Designing a minibinder against a Xanthomonadales MmcQ/YjbR family DNA-binding protein

The target, an MmcQ/YjbR family protein or one domain of it: MIRTHALSLDAVTEEPHHTYSSFRVRGKIFVTIPPEETHLHVFVGEEDREQALALYAAFVEKLFWGSKVLGLRVDLAKATPAVIKALVDKAYDTRVRKDAGPKRMRTPR

The starting minibinder, 94 residues long: SEDEEEAARDENELESIMIELLYLVADPEYDPRPLLQLIARHAAVLRRFAARIRRGGATREQIREYRTDLRDFPNFLREHREMIRDAIRRVRAQ

Here is the predicted structure of the unmutated complex.
Amino acid sequence: MIRTHALSLDAVTEEPHHTYSSFRVRGKIFVTIPPEETHLHVFVGEEDREQALALYAAFVEKLFWGSKVLGLRVDLAKATPAVIKALVDKAYDTRVRKDAGPKRMRTPR
Amino acid sequence: SEDEEEAARDENELESIMIELLYLVADPEYDPRPLLQLIARHAAVLRRFAARIRRGGATREQIREYRTDLRDFPNFLREHREMIRDAIRRVRAQ
């Protein structure tokens, strides 16, 4: 479900990155998943992070790099497919929008 | 604006560098050779941030992130110094 959805997005590739699988748009990682598929890392923007932490506290927590919140860790045993898809989409949009392309609204199918 | 678009691209690049490094240091058999490229990319981002700050094109939030990154990135390299050195020694022993 996660792999199929991520790969359906424009210009996405799946590449190994150390012990994780990484999903990249134009070479930049937006989602990773470990081989045991226990959790998902999604690299969404600050507003989306704050919203997800408020709405999904039971299965979403901060992912740190030093003192910076870099993204979110999602517990896949508890998260619903709809929330997972929404967070994957937001992470994708974050990477695409910040590459200074034209602003585009993408609706998942 | 051009300053806003440049800042968004640089933030994206900075985050991408940090994301790459997050998994690299967790891998006990990591290949250190891409690390030099990541360091060079980070330096380029910092130079562009500094230039934007000097010309008044940066927001308060952007300036705060710049200062945080100036502290955190060298601390990260220092914290993983022994692991980086061991990995380089391992590659050179080939």

The target site includes a largely hydrophobic patch (I29, F43, L63, W65, L70), a more polar region (H17, H18, Y20, T32, H41) and basic residues such as K28, K68, R95 and K98. The binder meets it mainly with helix 1, assisted by helix 3. All structures and outcomes here are computed predictions, not measurements. Each variant is compared with the working design, meaning the best so far.

One would expect the E11Q variant to bind about as tightly as the starting design. In helix 1, a salt bridge to target K98 dwindles to a glancing contact, so this charge pair seems dispensable. The working design changes only for an improvement, and E11 stays.

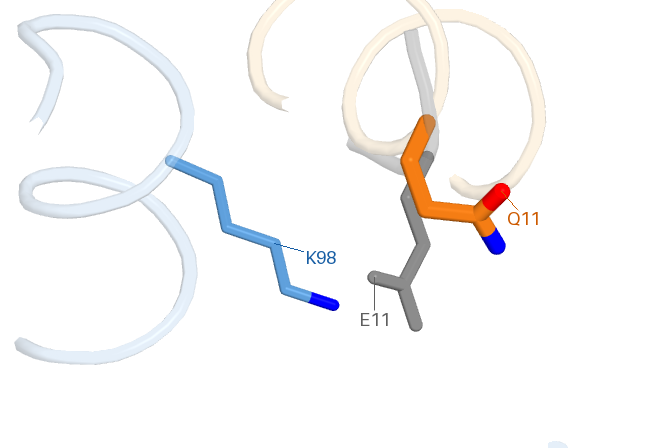
E11Q beside target K98, with the old side chain gray, the new one orange and target residues blue. Only one of the repeated predictions is pictured each time, with dashes for its possible hydrogen bonds; the discussion ignores those that don't recur across predictions.

For predicted binding, E15L is inconsequential. This helix 1 position trades salt bridges with target R95 and K98 for packing against target L70 and R95. The binder shifts and its D69 pairs with target K68, which may offset the losses.

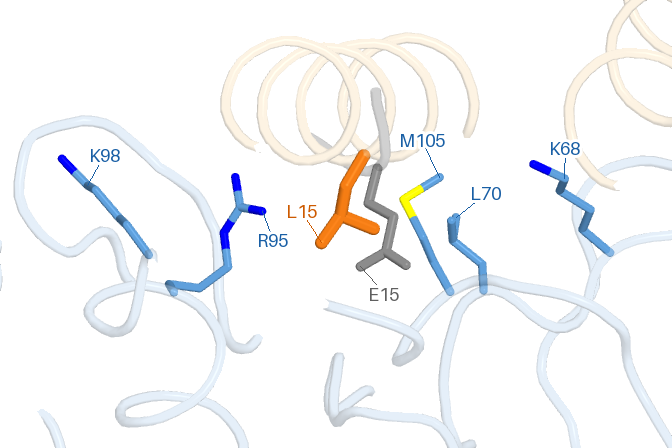
E15L with target K68, L70, R95 and K98.

I19F is expected to weaken the complex greatly. Isoleucine, midway along helix 1, rests against target I29, F43 and L70. Phenylalanine keeps these neighbors and reaches target R95, but hydrogen bonds from binder N12 to the target R95 backbone and from binder E20 to target H17 disappear. The larger ring probably disturbs how the helix sits.

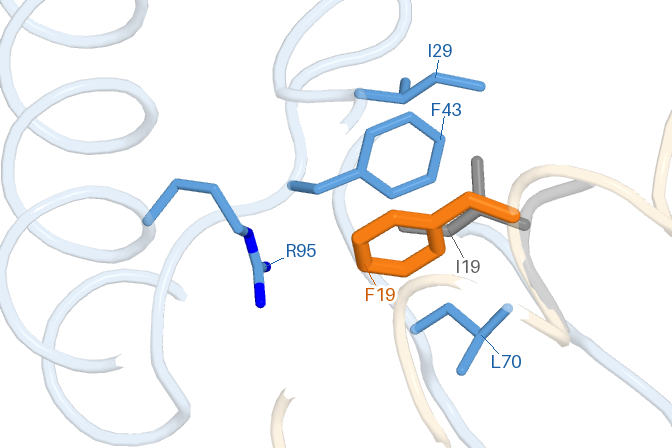
I19F with target I29, F43, L70 and R95.

One would expect the N12L variant to bind more weakly. Asparagine in helix 1 hydrogen-bonds to both the side chain and backbone of target R95 and lies against target K28 and K98. Leucine has no polar group for such bonds and only grazes that arginine.

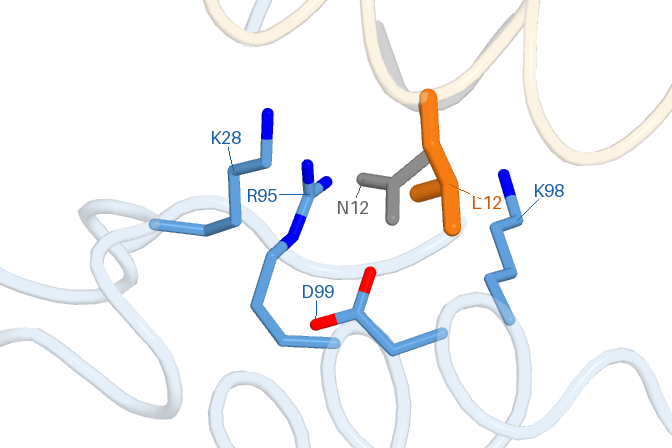
N12L with target K28, R95 and K98.

For predicted binding, I19A is harmful. Alanine still meets target I29 and F43 but no longer reaches L70, presumably leaving the hydrophobic patch underfilled.

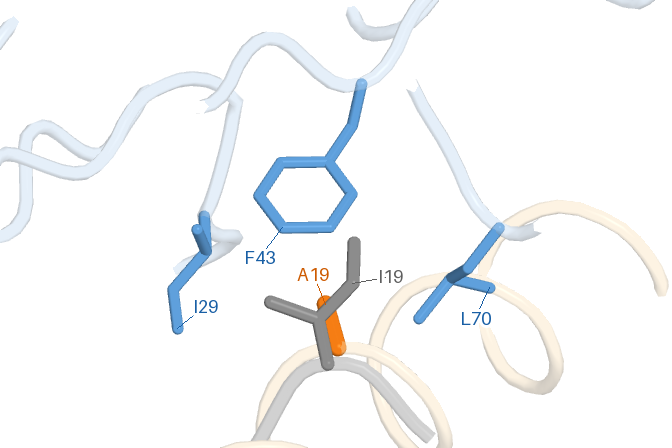
I19A with target I29, F43 and L70.

F76M is expected to leave the complex about as stable. Both side chains lean from helix 3 onto target W65, which binder L21 now also touches. A flexible nonpolar chain apparently serves as well as a ring here.

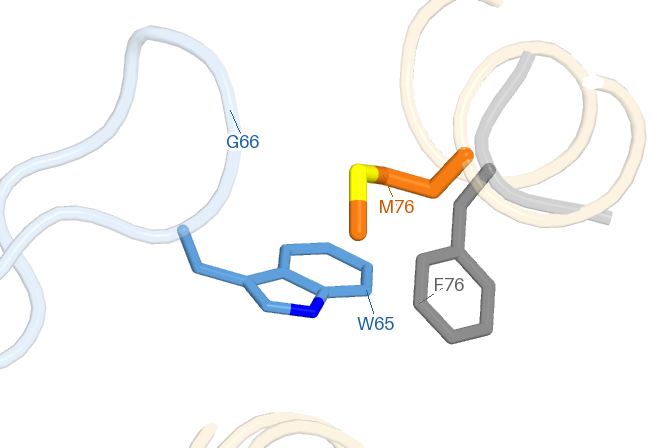
F76M with target W65 and G66.

One would expect weaker binding from N12I. Isoleucine contacts target K28 and R97 but gives up the hydrogen bonds to target R95, while binder E15 loses its salt bridge to target K98. Nonpolar packing seems a poor exchange for the amide's bonds.

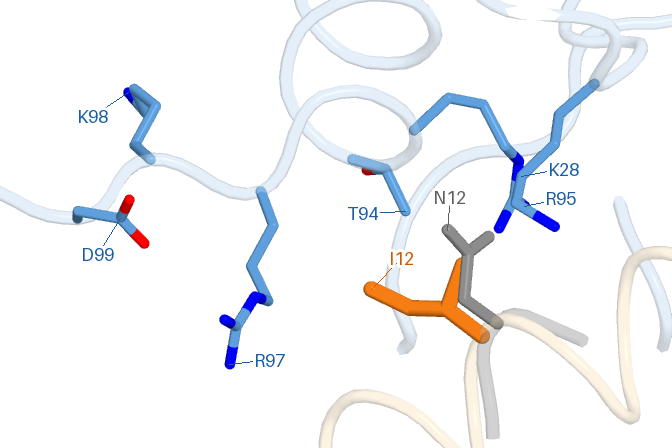
N12I with target K28, R95, R97 and K98.

For predicted binding, I19W is detrimental. Tryptophan keeps the old neighbors and adds target T32, H41, V42 and L63. However, the binder shifts, losing the bond from its N12 to the target R95 backbone and the salt bridge from its E15 to the same arginine. Extra contact at one position can come at a cost elsewhere.

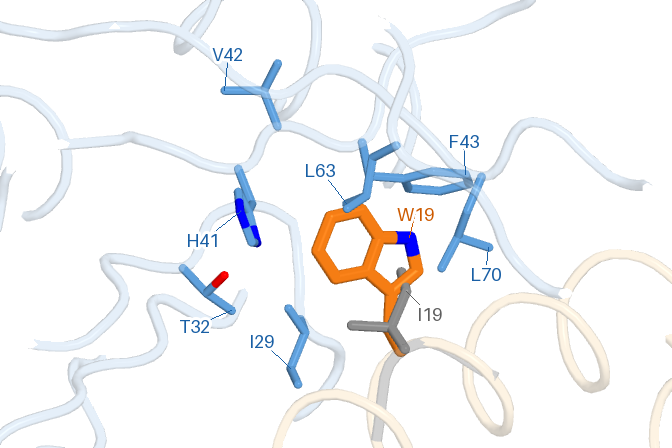
I19W with target I29, T32, H41, V42, F43, L63 and L70.

Y23F is expected to weaken the complex. Tyrosine, late in helix 1, nestles among target H17, H18, Y20 and F43 and hydrogen-bonds to target T32 and H41. Phenylalanine retains only packing with target Y20 and T32, suggesting that the hydroxyl anchors the ring in this polar region.

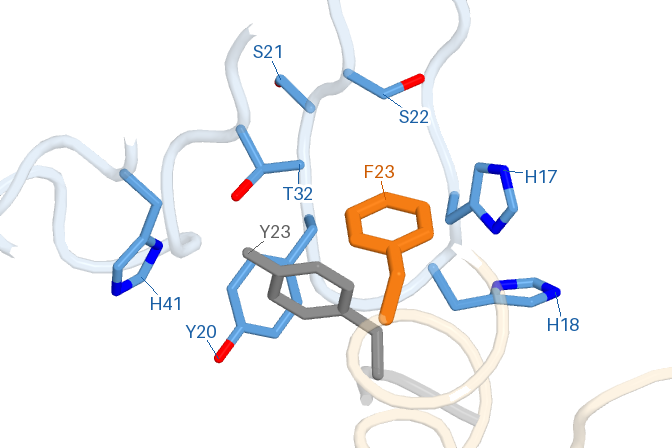
Y23F with target H17, H18, Y20, T32 and H41.

One would expect the F73E variant to bind far more tightly, and it becomes the working design. Direct contacts do not explain this: phenylalanine in helix 3 only brushes target W65, and glutamate has no lasting partner on the target. Elsewhere, binder D69 gains a salt bridge to target K68 and binder L21 meets target W65. Binder N12 moves a hydrogen bond from the backbone of target R95 to that of K98, and some packing against target K28 and K68 is lost. The helices may settle differently, or the added negative charge may suit the basic site.

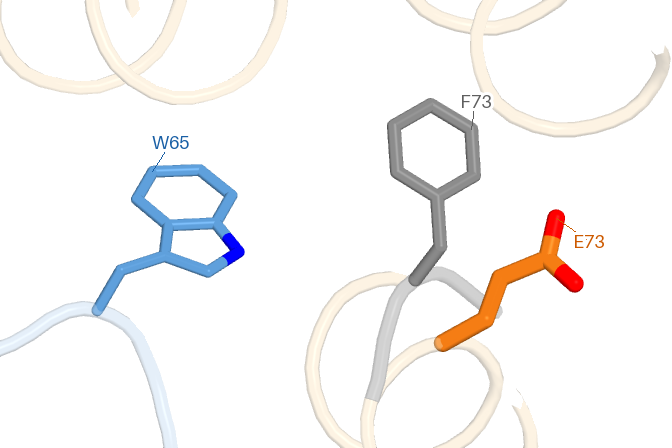
F73E with target W65.

For predicted binding, Y23D is very harmful. Aspartate still hydrogen-bonds to target T32 but loses target H18, H41 and F43, and binder E20 and D27 lose hydrogen bonds to target H17 and H18, respectively. A short, charged group probably cannot fill the ring's space and is costly to shield from water.

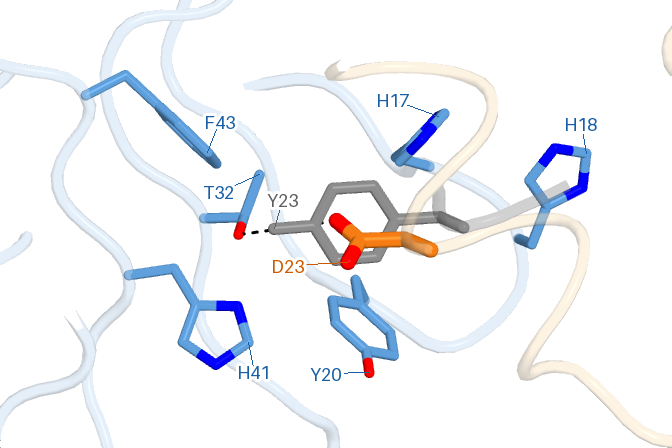
Y23D with target H17, H18, Y20, T32, H41 and F43.

M18L is expected to strengthen the complex, and it joins F73E in the working design. Methionine in helix 1 lies against target W65 and L70; leucine keeps both and restores contact with target K68. Its branched, less flexible side chain may fit this surface with less loss of freedom.

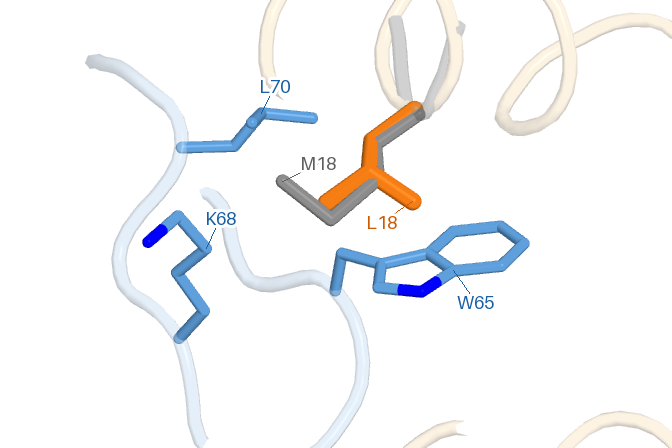
M18L with target W65, K68 and L70.

One would expect the E5I variant to bind about as tightly as the working design. Near the start of helix 1, glutamate touches target P102 and K103, while isoleucine touches only the proline. This edge of the interface seems to contribute little.

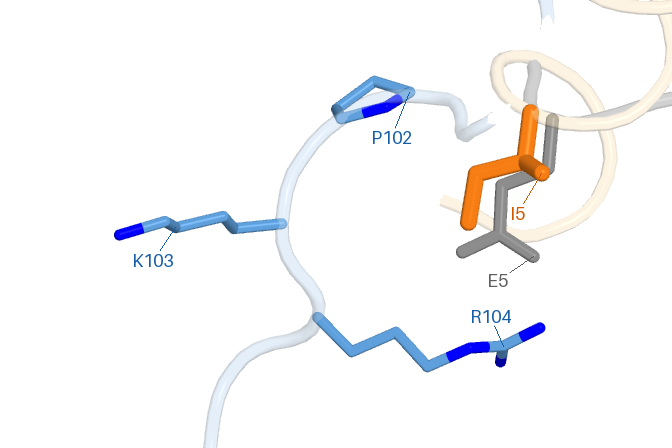
E5I with target P102, K103 and R104.

For predicted binding, T68S makes little difference. Serine in helix 3 turns a faint contact with target S67 into a hydrogen bond. Such a bond may simply replace one to water, yielding no net gain.

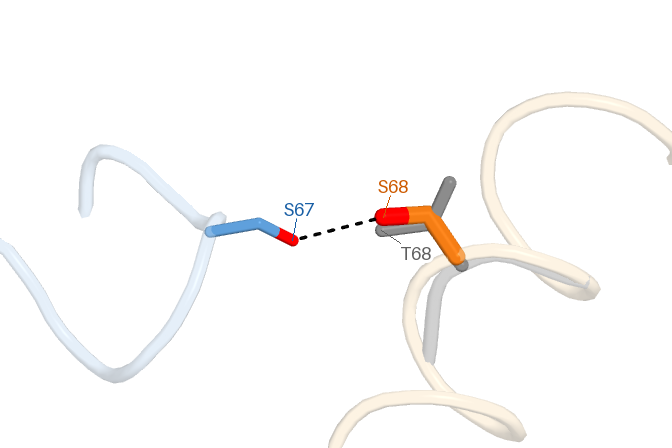
T68S with target S67.

E15D is expected to leave the strength of the complex essentially unchanged. The shorter acid loses the salt bridges to target R95 and K98 and only skims target K68, L70 and R95. Together with E15L, this suggests that those bridges are optional.

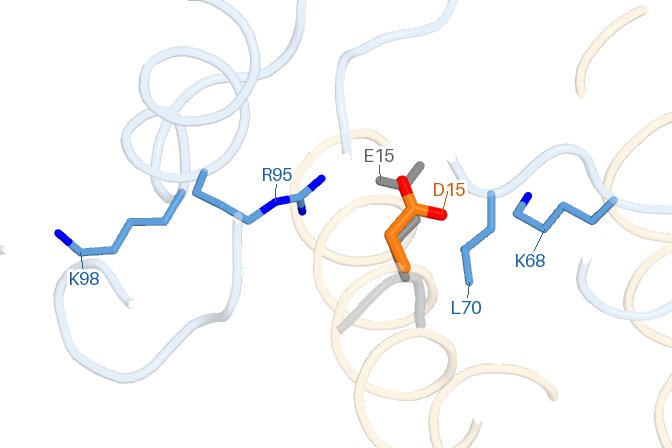
E15D with target K68, L70, R95 and K98.

One would expect the L18F variant to bind more weakly. Phenylalanine touches target W65, K68 and L70 just as leucine does, so the partners alone do not explain it. Its bulk may nudge the binder, since binder R41 now approaches the like-charged target K28 and binder E5 leaves target P102.

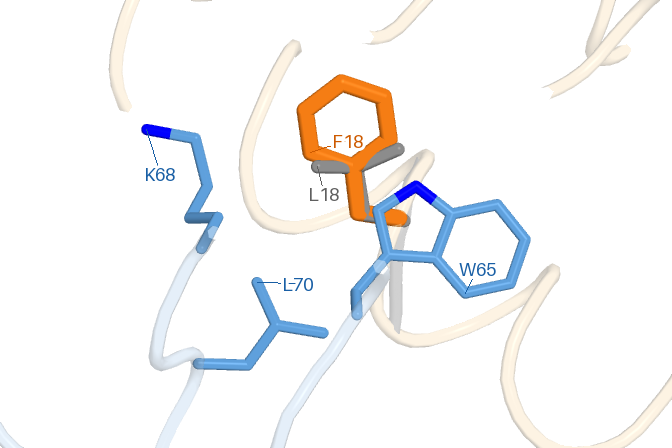
L18F with target W65, K68 and L70.

For predicted binding, N12R is unfavorable. Arginine bonds to the backbone of target K98 but loses the bond to target R95, while binder I19 and L22 lose contact with target L70 and F43, respectively. A long, positive side chain probably fits poorly among these basic neighbors.

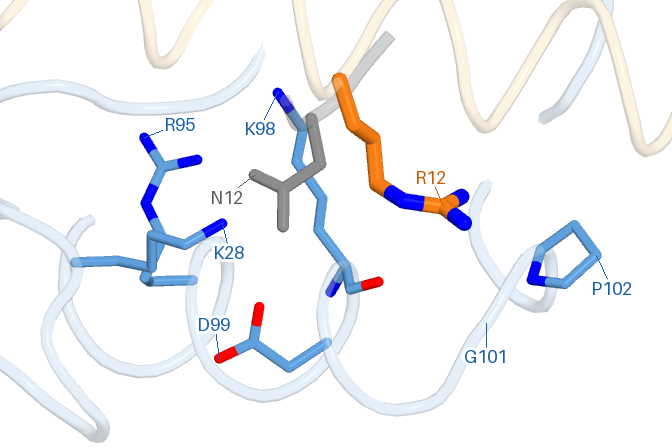
N12R with target K28, R95, K98 and P102.

Y23S is expected to weaken the complex. Serine touches target H17 and Y20 but makes neither hydrogen bond to target T32 or H41. A hydroxyl apparently needs the ring to carry it that far.

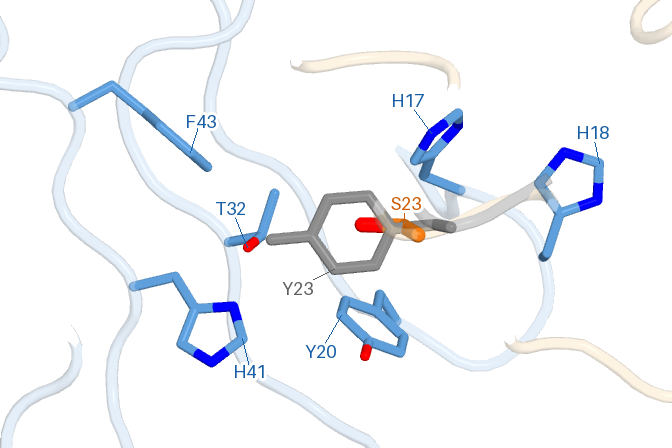
Y23S with target H17, Y20, T32 and H41.

The best design overall is F73E+M18L, predicted to bind far better than the start: SEDEEEAARDENELESILIELLYLVADPEYDPRPLLQLIARHAAVLRRFAARIRRGGATREQIREYRTDLRDEPNFLREHREMIRDAIRRVRAQ

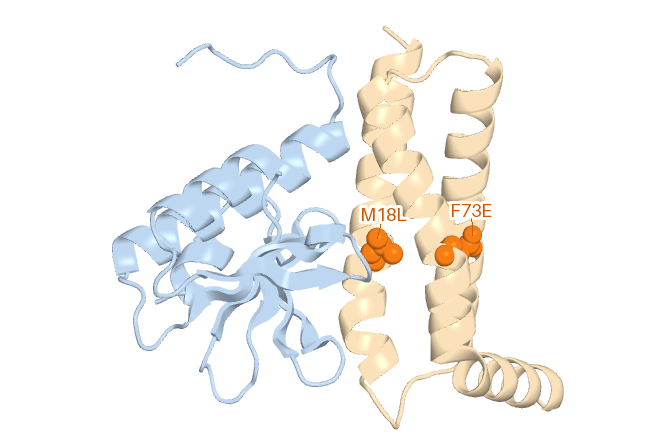
The final complex, with the target pale blue, the binder pale orange and the side chains changed by F73E+M18L as orange spheres.

Against this target, the predictions favor a helix that lays medium-sized aliphatic side chains on the hydrophobic patch. Binder L18, I19 and L22 do this, with L21 and F76 also covering target W65. Leucine is preferred to methionine or phenylalanine at binder position 18, and isoleucine to alanine or large rings at 19. The polar anchors appear equally specific: binder Y23 needs both ring and hydroxyl to engage target T32 and H41, and the small amide of binder N12 suits target R95 better than leucine, isoleucine or arginine does.

In helix 3, the predictions strongly favor glutamate over phenylalanine at binder position 73, despite its lack of a steady target contact. Binder positions 5, 11, 15, 68 and 76 tolerate the substitutions tried. The changes to avoid are aromatic bulk at binder positions 18 and 19, too small a side chain at 19, and loss of the hydrogen bonds made by N12 and Y23.